# Variants of a minibinder against an AsnC family regulator

The target was an AsnC family transcriptional regulator from Acetobacteraceae, or possibly one domain of it. Its binding site combined an exposed strand edge, a neighboring helix and nearby loops.

Target sequence: MKKNNRFDLDSYDLKILRILQFDSDTTLQVIGEMVGLSPSACSRRIGALRASGAIRKNIAIIDRELTNGNVIAFVLIRAATHTTIDIEKFRKSLNGITEIAESHRLTGNYDFMLKINVSSVDHYDQIYKTIINRVDLDRVSSYFSAEIISDQTKIL

The 77-residue minibinder met this site mainly through its third strand and second helix.

Starting sequence: SLKEEAKKVYEELKKKADKWNKQGLVDIGGLSYDPESGEFKFEINQTADNTDEEKTKELMKLIFELIFLIQKRLREQ

A model of the two together, with the target as the first chain:
Amino acid sequence: MKKNNRFDLDSYDLKILRILQFDSDTTLQVIGEMVGLSPSACSRRIGALRASGAIRKNIAIIDRELTNGNVIAFVLIRAATHTTIDIEKFRKSLNGITEIAESHRLTGNYDFMLKINVSSVDHYDQIYKTIINRVDLDRVSSYFSAEIISDQTKIL
Amino acid sequence: SLKEEAKKVYEELKKKADKWNKQGLVDIGGLSYDPESGEFKFEINQTADNTDEEKTKELMKLIFELIFLIQKRLREQ
Repeated sequence: MKKNNRFDLDSYDLKILRILQFDSDTTLQVIGEMVGLSPSACSRRIGALRASGAIRKNIAIIDRELTNGNVIAFVLIRAATHTTIDIEKFRKSLNGITEIAESHRLTGNYDFMLKINVSSVDHYDQIYKTIINRVDLDRVSSYFSAEIISDQTKIL
Repeated sequence: SLKEEAKKVYEELKKKADKWNKQGLVDIGGLSYDPESGEFKFEINQTADNTDEEKTKELMKLIFELIFLIQKRLREQ
């Protein structure tokens, strides 16, 4: 299978990434014990992973109870045109809308899916109106999360 | 109770949605609610040129209210 990426990672690097993906506060001592390396070897490997961009950034995951009452909307969008000429315009139209947690180009009948966090209907309506004023849309279908069953993101 | 309150909100939502769907003022698909399981299904569709913005927003307010009641019930379990 052809790998289309610029990273030359070995099994130690992948193990370190899996540990950090789960908990980036894991100490070098613990990482070393788990993967079979000295703390200094782990430190050098992590530094290289950051320098290469294999680790892009660290973020804090906030407890959702701070936003009790907020709603997650899944918004499916069909653009008025089917050409790819407006994909970059669509990406730019989303700039500055911090309520959009994720955006995806889709392979199905809808062209895009947005995951939007809002505090009220008025807040959702404001975001919706912002989007439709920037992008020529044929159809928007919206669904709202009734229950979060799982929200872990795991690449490796 | 939260279950009875949610049922009342859904009944109002259904009545308005059915009426306005029939009149062509909104586009709501697949609307159902099971008060025992808390399962709530719907699809809100909006197009540039044929749905009533204010009526759609009114339905969304009822939908958000129902979602909040469902979530509150889950937290109290």

All structures and binding changes came from a structure prediction model's assessment of each interface, and none was measured. Each round made one or two swaps in the working design, the best binder up to that point, and was compared with it.

## Round 1: p.Glu43Asp and p.Gln46Met

In the binder's third strand, Glu43 hydrogen-bonded to target Ser141 and Tyr143, while Gln46 rested on target Tyr128 and paired with the backbone of Val140. Together, the swaps were predicted to be damaging and were dropped. The variant could not be placed reliably on the target, so its contacts and each swap's share were unknown.

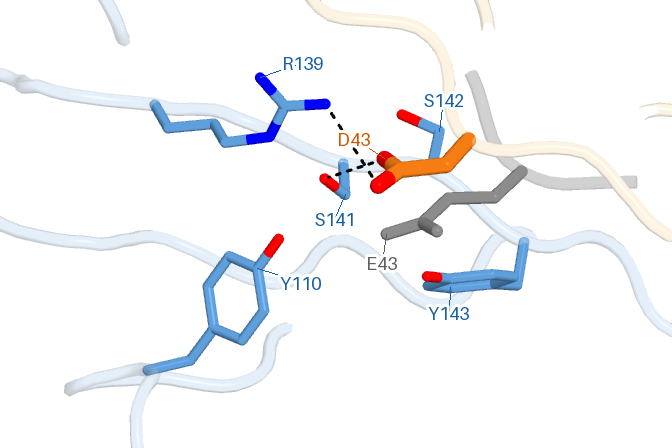
The p.Glu43Asp swap, with the old side chain in gray, the new in orange, and target residues including Ser141 and Tyr143 in blue. These views use one predicted model apiece and draw its polar contacts as dashes; the discussion ignores those that don't recur across predictions.

## Round 2: p.Asp27Thr and p.Phe64Tyr

Binder Asp27, in the first strand, formed a salt bridge with target Arg139. Binder Phe64, in the second helix, nestled among target Val71, Val118, Ser120, Val121 and Phe144. This variant was expected to be a weaker binder and was set aside. No dependable arrangement of the complex emerged. Losing the charge pair, or adding a hydroxyl to a greasy patch, could have been responsible.

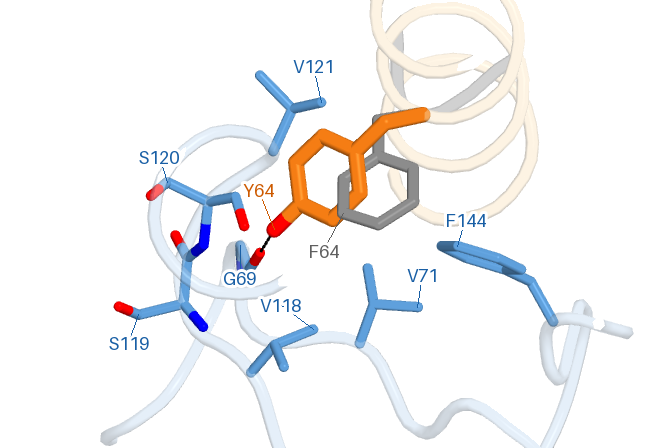
The p.Phe64Tyr swap among target Val71, Val118, Val121 and Phe144.

## Round 3: p.Gln71Arg

Gln71, in the binder's second helix, only grazed target Asn70, Ser145 and Ala146. Arginine was predicted to be advantageous and entered the working design. It hydrogen-bonded to the backbones of those same residues, and binder Ile67 gained contact with target Ala146. Arginine's length and hydrogen-donating tip probably suited the carbonyls of these loops.

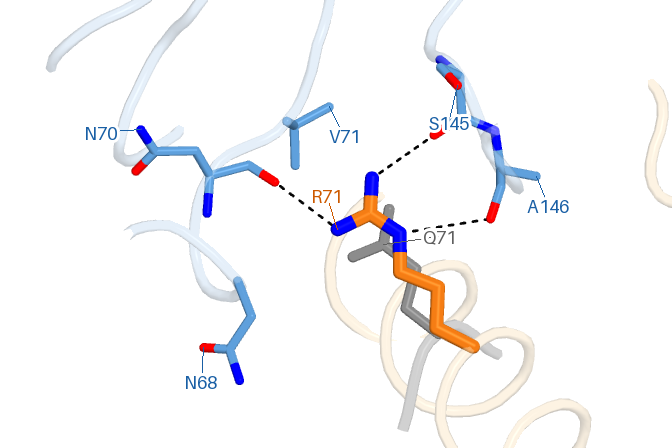
The p.Gln71Arg swap beside target Asn70, Ser145 and Ala146.

## Round 4: p.Ile44Val

Binder Ile44 paired backbone to backbone with target Ser142 and leaned on Phe144. Valine was predicted to be tolerated, with no clear gain, so isoleucine stayed. The shorter side chain lost touch with target Phe144 while the backbone bond held, suggesting that strand pairing mattered more than the extra carbon.

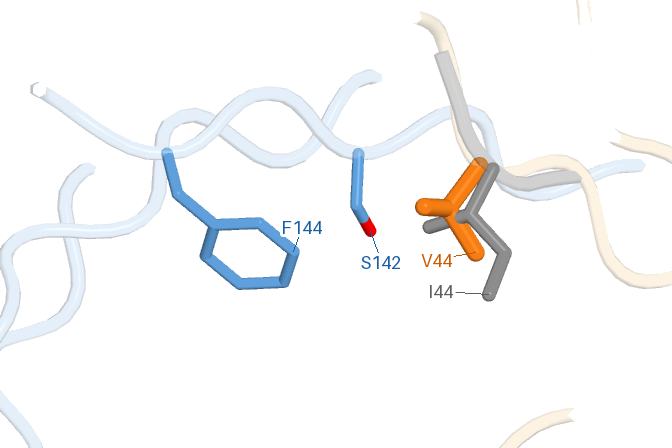
The p.Ile44Val swap with target Ser142 and Phe144.

## Round 5: p.Phe64Leu

Binder Phe64 occupied the largely nonpolar patch around target Val71, Val121 and Phe144. With leucine, the design was predicted to bind more weakly, and phenylalanine remained. Leucine kept those neighbors but missed target Val118 and Ser120. Binder Arg71 also lost its bond to target Asn70, and binder Leu74 its contact with target Glu147. The smaller side chain apparently underfilled the patch.

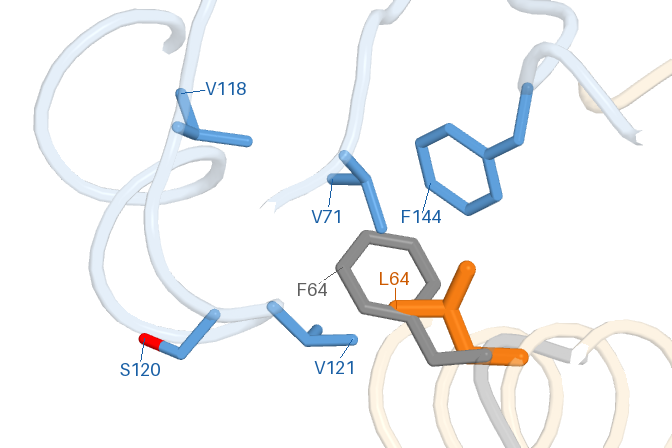
The p.Phe64Leu swap amid target Val71, Val118, Ser120, Val121 and Phe144.

## Round 6: p.Glu43Lys

Binder Glu43 lay against target Ser141 and Tyr143, hydrogen-bonding to the latter. Reversing its charge was expected to hurt, so the swap was discarded. Lysine touched both residues without the hydrogen bond, and binder Ile44 slipped off target Phe144. Lysine cannot accept a hydrogen bond as glutamate can, and it may also have been repelled by nearby target Arg139.

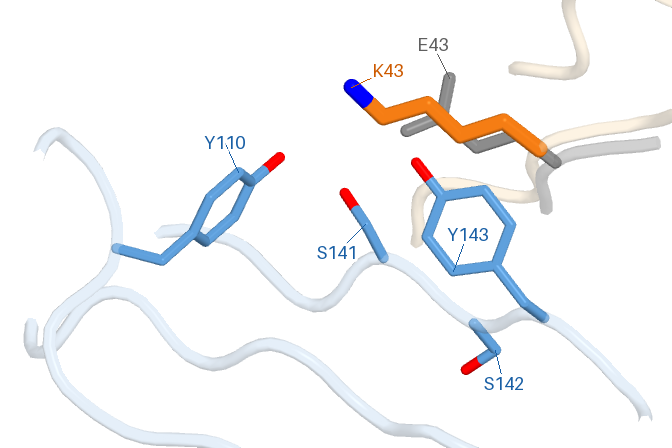
The p.Glu43Lys swap near target Ser141 and Tyr143.

## Round 7: p.Ala48Pro and p.Lys61Tyr

Ala48, in a binder loop, had no lasting contact with the target, while Lys61 in the second helix touched target Val121. The double variant was predicted to bind more tightly, and both swaps were carried forward. Proline settled against target Ile132 and Leu137. Tyrosine kept the contact with target Val121 and hydrogen-bonded to Asp122, although binder Ile67 lost target Ala146. Either the nonpolar loop contact or the new bond could have supplied the gain.

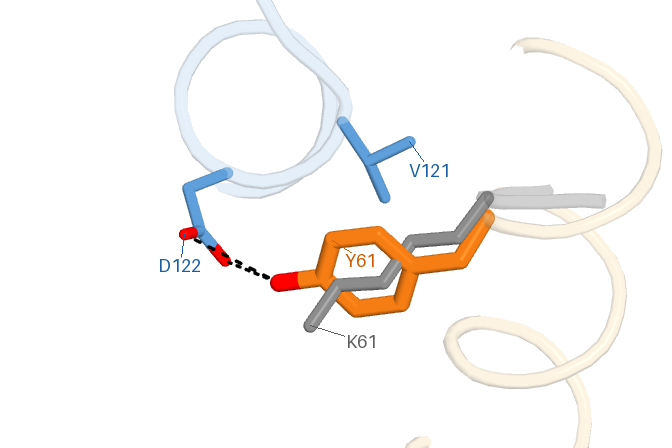
The p.Lys61Tyr swap with target Val121 and Asp122.

## Round 8: p.Gln46Lys

Binder Gln46 lay along target Tyr128 and shared a backbone bond with Val140. Lysine was predicted to be damaging and was not adopted. Both interactions survived, though binder Ile63 parted from target Phe144. The local contacts did not explain the result.

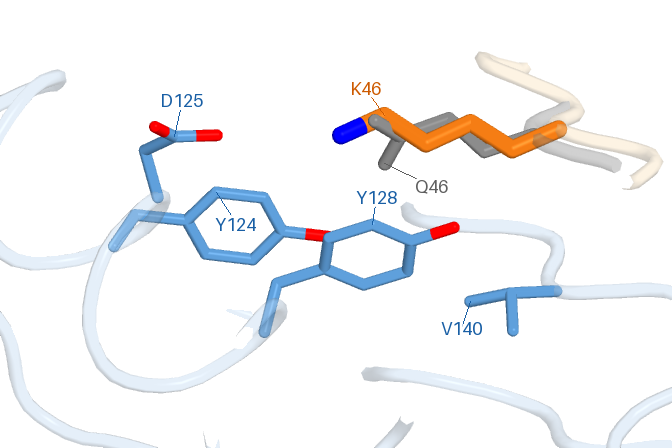
The p.Gln46Lys swap beside target Tyr128 and Val140.

## Round 9: p.Phe64Tyr

The ring of binder Phe64 touched target Val71, Val118, Ser120, Val121 and Phe144. With tyrosine as its only swap, the variant was expected to be a much weaker binder and was rejected. Tyrosine hydrogen-bonded to the backbone of target Ser119 but lost Val118 and Phe144. Accommodating the hydroxyl probably displaced the ring from its nonpolar seat.

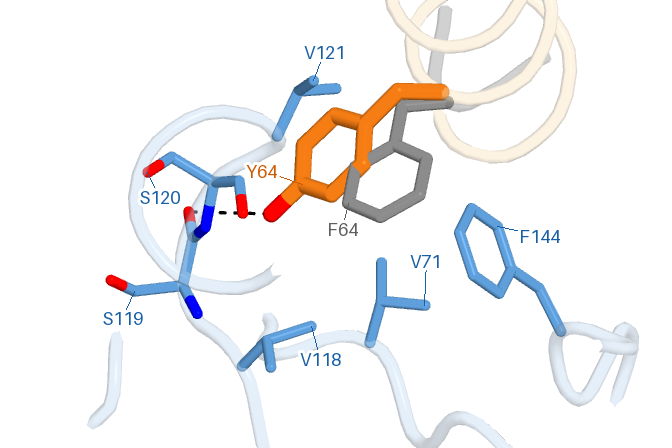
The p.Phe64Tyr swap with target Val118, Ser119 and Phe144.

## Round 10: p.Phe42Ala

Phe42, in the binder's third strand, pressed against target Phe144. Alanine was expected to help and joined the working design. It merely brushed target Ser142 and Tyr143, while binder Ile67 regained target Ala146 and binder Ile63 drew back from target Phe144. These contacts gave no clear explanation, though removing the ring may have eased crowding.

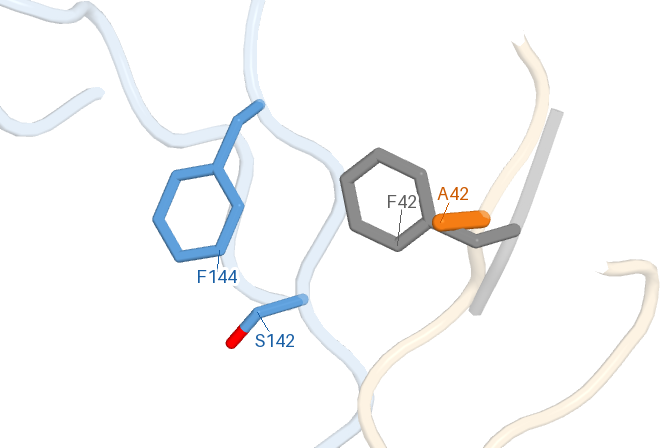
The p.Phe42Ala swap near target Ser142 and Phe144.

## Round 11: p.Arg75Tyr

Arg75, near the end of the binder's second helix, made no persistent contact with the target. The swap was expected to neither help nor hurt, and arginine was retained. Tyrosine found no steady partner either, consistent with a position outside the interface.

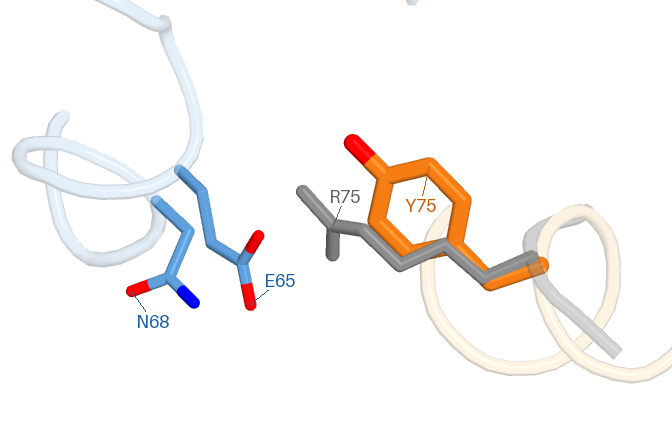
The p.Arg75Tyr swap with target Glu65 and Asn68.

## Round 12: p.Lys57Asn and p.Phe64Val

Lys57, in the binder's second helix, touched target Val121 and formed salt bridges with Asp122 and Asp125, while binder Phe64 filled the nonpolar patch. The variant was predicted to bind more weakly, and neither swap was kept. Asparagine traded the salt bridges for a hydrogen bond to target Asp125, and valine fell short of target Val118 and Ser120. Lost charge pairing and lost bulk were both plausible causes.

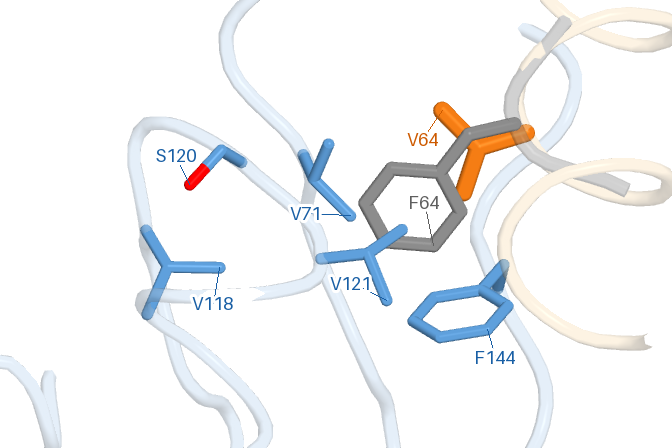
The p.Phe64Val swap among target Val71, Val121 and Phe144.

## Round 13: p.Ile63Val

Ile63, in the binder's second helix, now only skimmed target Phe144. With valine, the design was predicted to bind about as tightly, so isoleucine remained. Valine made the same glancing contact, suggesting that this position contributed little.

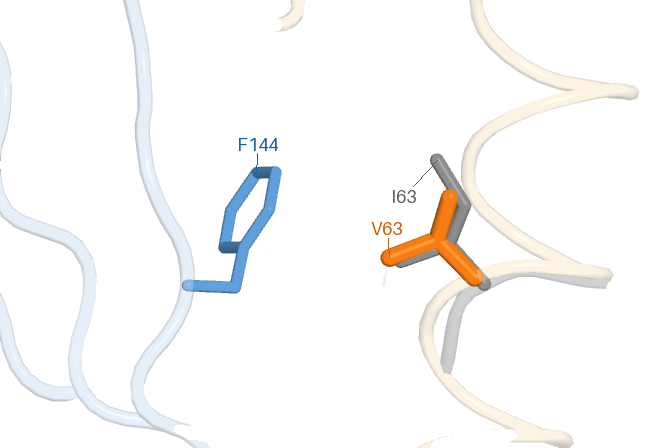
The p.Ile63Val swap beside target Phe144.

## Round 14: p.Pro48Met and p.Ile67Trp

Binder Pro48 sat against target Ile132 and Leu137, and binder Ile67 against target Phe144 and Ala146. The pair was predicted to be severely damaging and was dropped. Methionine held only target Leu137, while tryptophan left target Phe144 to lie on Val71, Ser145 and Ala146. Among other shifts, binder Glu53 lost its salt bridge to target Lys129. A looser loop, an oversized ring or both may have unsettled the interface.

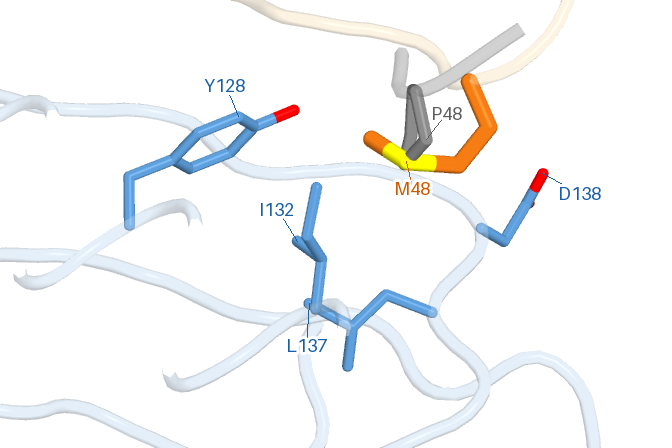
The p.Pro48Met swap near target Ile132 and Leu137.

## Round 15: p.Ile44Trp

Binder Ile44 joined the target strand at Ser142 and touched Phe144. The tryptophan variant was predicted to bind far more weakly and went no further. It kept the backbone bond and contacted both target residues, so lost contacts did not explain the drop. Since valine had been tolerated, this strand position may have needed a compact, beta-branched side chain.

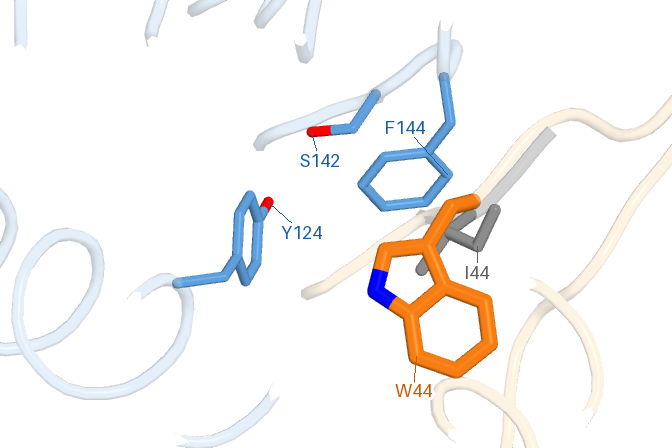
The p.Ile44Trp swap with target Tyr124, Ser142 and Phe144.

## Round 16: p.Arg71Ile

Binder Arg71 hydrogen-bonded to the backbones of target Asn70, Ser145 and Ala146. Isoleucine was expected to hurt, so arginine stayed. The new side chain scarcely reached target Ala146, and binder Met60 and Ile67 lost target Phe144 and Ala146, respectively. A new bond from binder Arg75 to target Asn68 apparently could not replace the hold on the loop backbones.

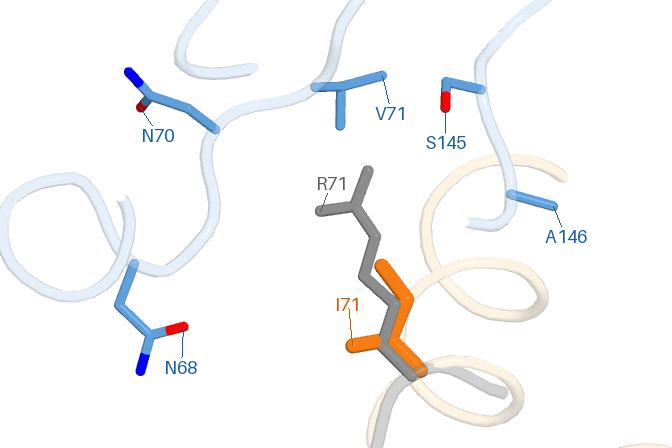
The p.Arg71Ile swap beside target Asn70, Ser145 and Ala146.

## Round 17: p.Leu74Lys

Leu74, late in the binder's second helix, rested on target Glu147. Lysine was predicted to be tolerated without clear benefit and was not carried forward. It kept that contact and added a salt bridge to the same glutamate. At the rim of the site, competing water probably made the charge pair worth little.

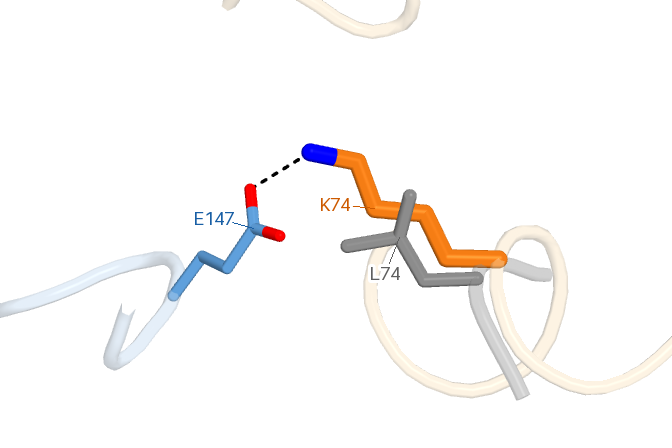
The p.Leu74Lys swap with target Glu147.

## The final design: p.Phe42Ala, p.Ala48Pro, p.Lys61Tyr and p.Gln71Arg

The working design from round 10 was the best overall and was predicted to bind far more tightly than the start.

Final sequence: SLKEEAKKVYEELKKKADKWNKQGLVDIGGLSYDPESGEFKAEINQTPDNTDEEKTKELMYLIFELIFLIRKRLREQ

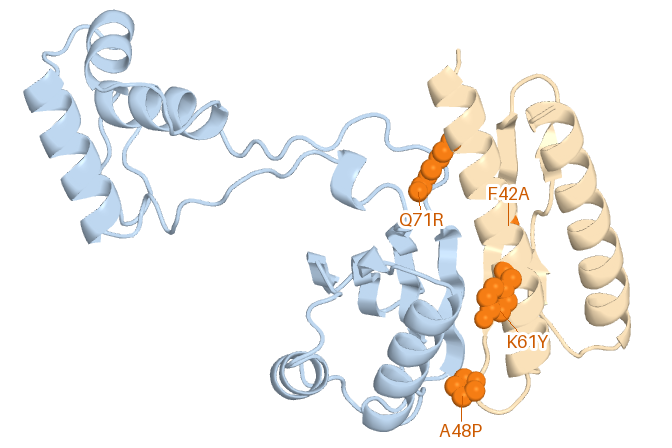
The whole final complex, with the target in pale blue, the binder in pale orange, and side chains that differ from the start as orange spheres.

## What this target wanted from a binder

The predictions favored a binder strand paired with target Ser142 and Val140 through positions 44 and 46. That strand did best with alanine rather than phenylalanine at 42, glutamate at 43, isoleucine or valine at 44, and glutamine at 46.

On the binder helix, they favored phenylalanine at 64 to fill the nonpolar patch and arginine at 71 to bond with the target's loop backbones. Binder Met60 and Ile67 added nonpolar contact with target Phe144, and binder Lys57 paired with target Asp122 and Asp125, though none was varied alone. Proline at binder position 48 and tyrosine at 61 were favored as a pair.

The predictions argued most strongly against tyrosine at binder position 64, tryptophan at 44, and methionine at 48 combined with tryptophan at 67. They also disfavored a smaller side chain at 64, lysine at 43 or 46, and isoleucine at 71. The swaps tried at 63, 74 and 75 made little predicted difference.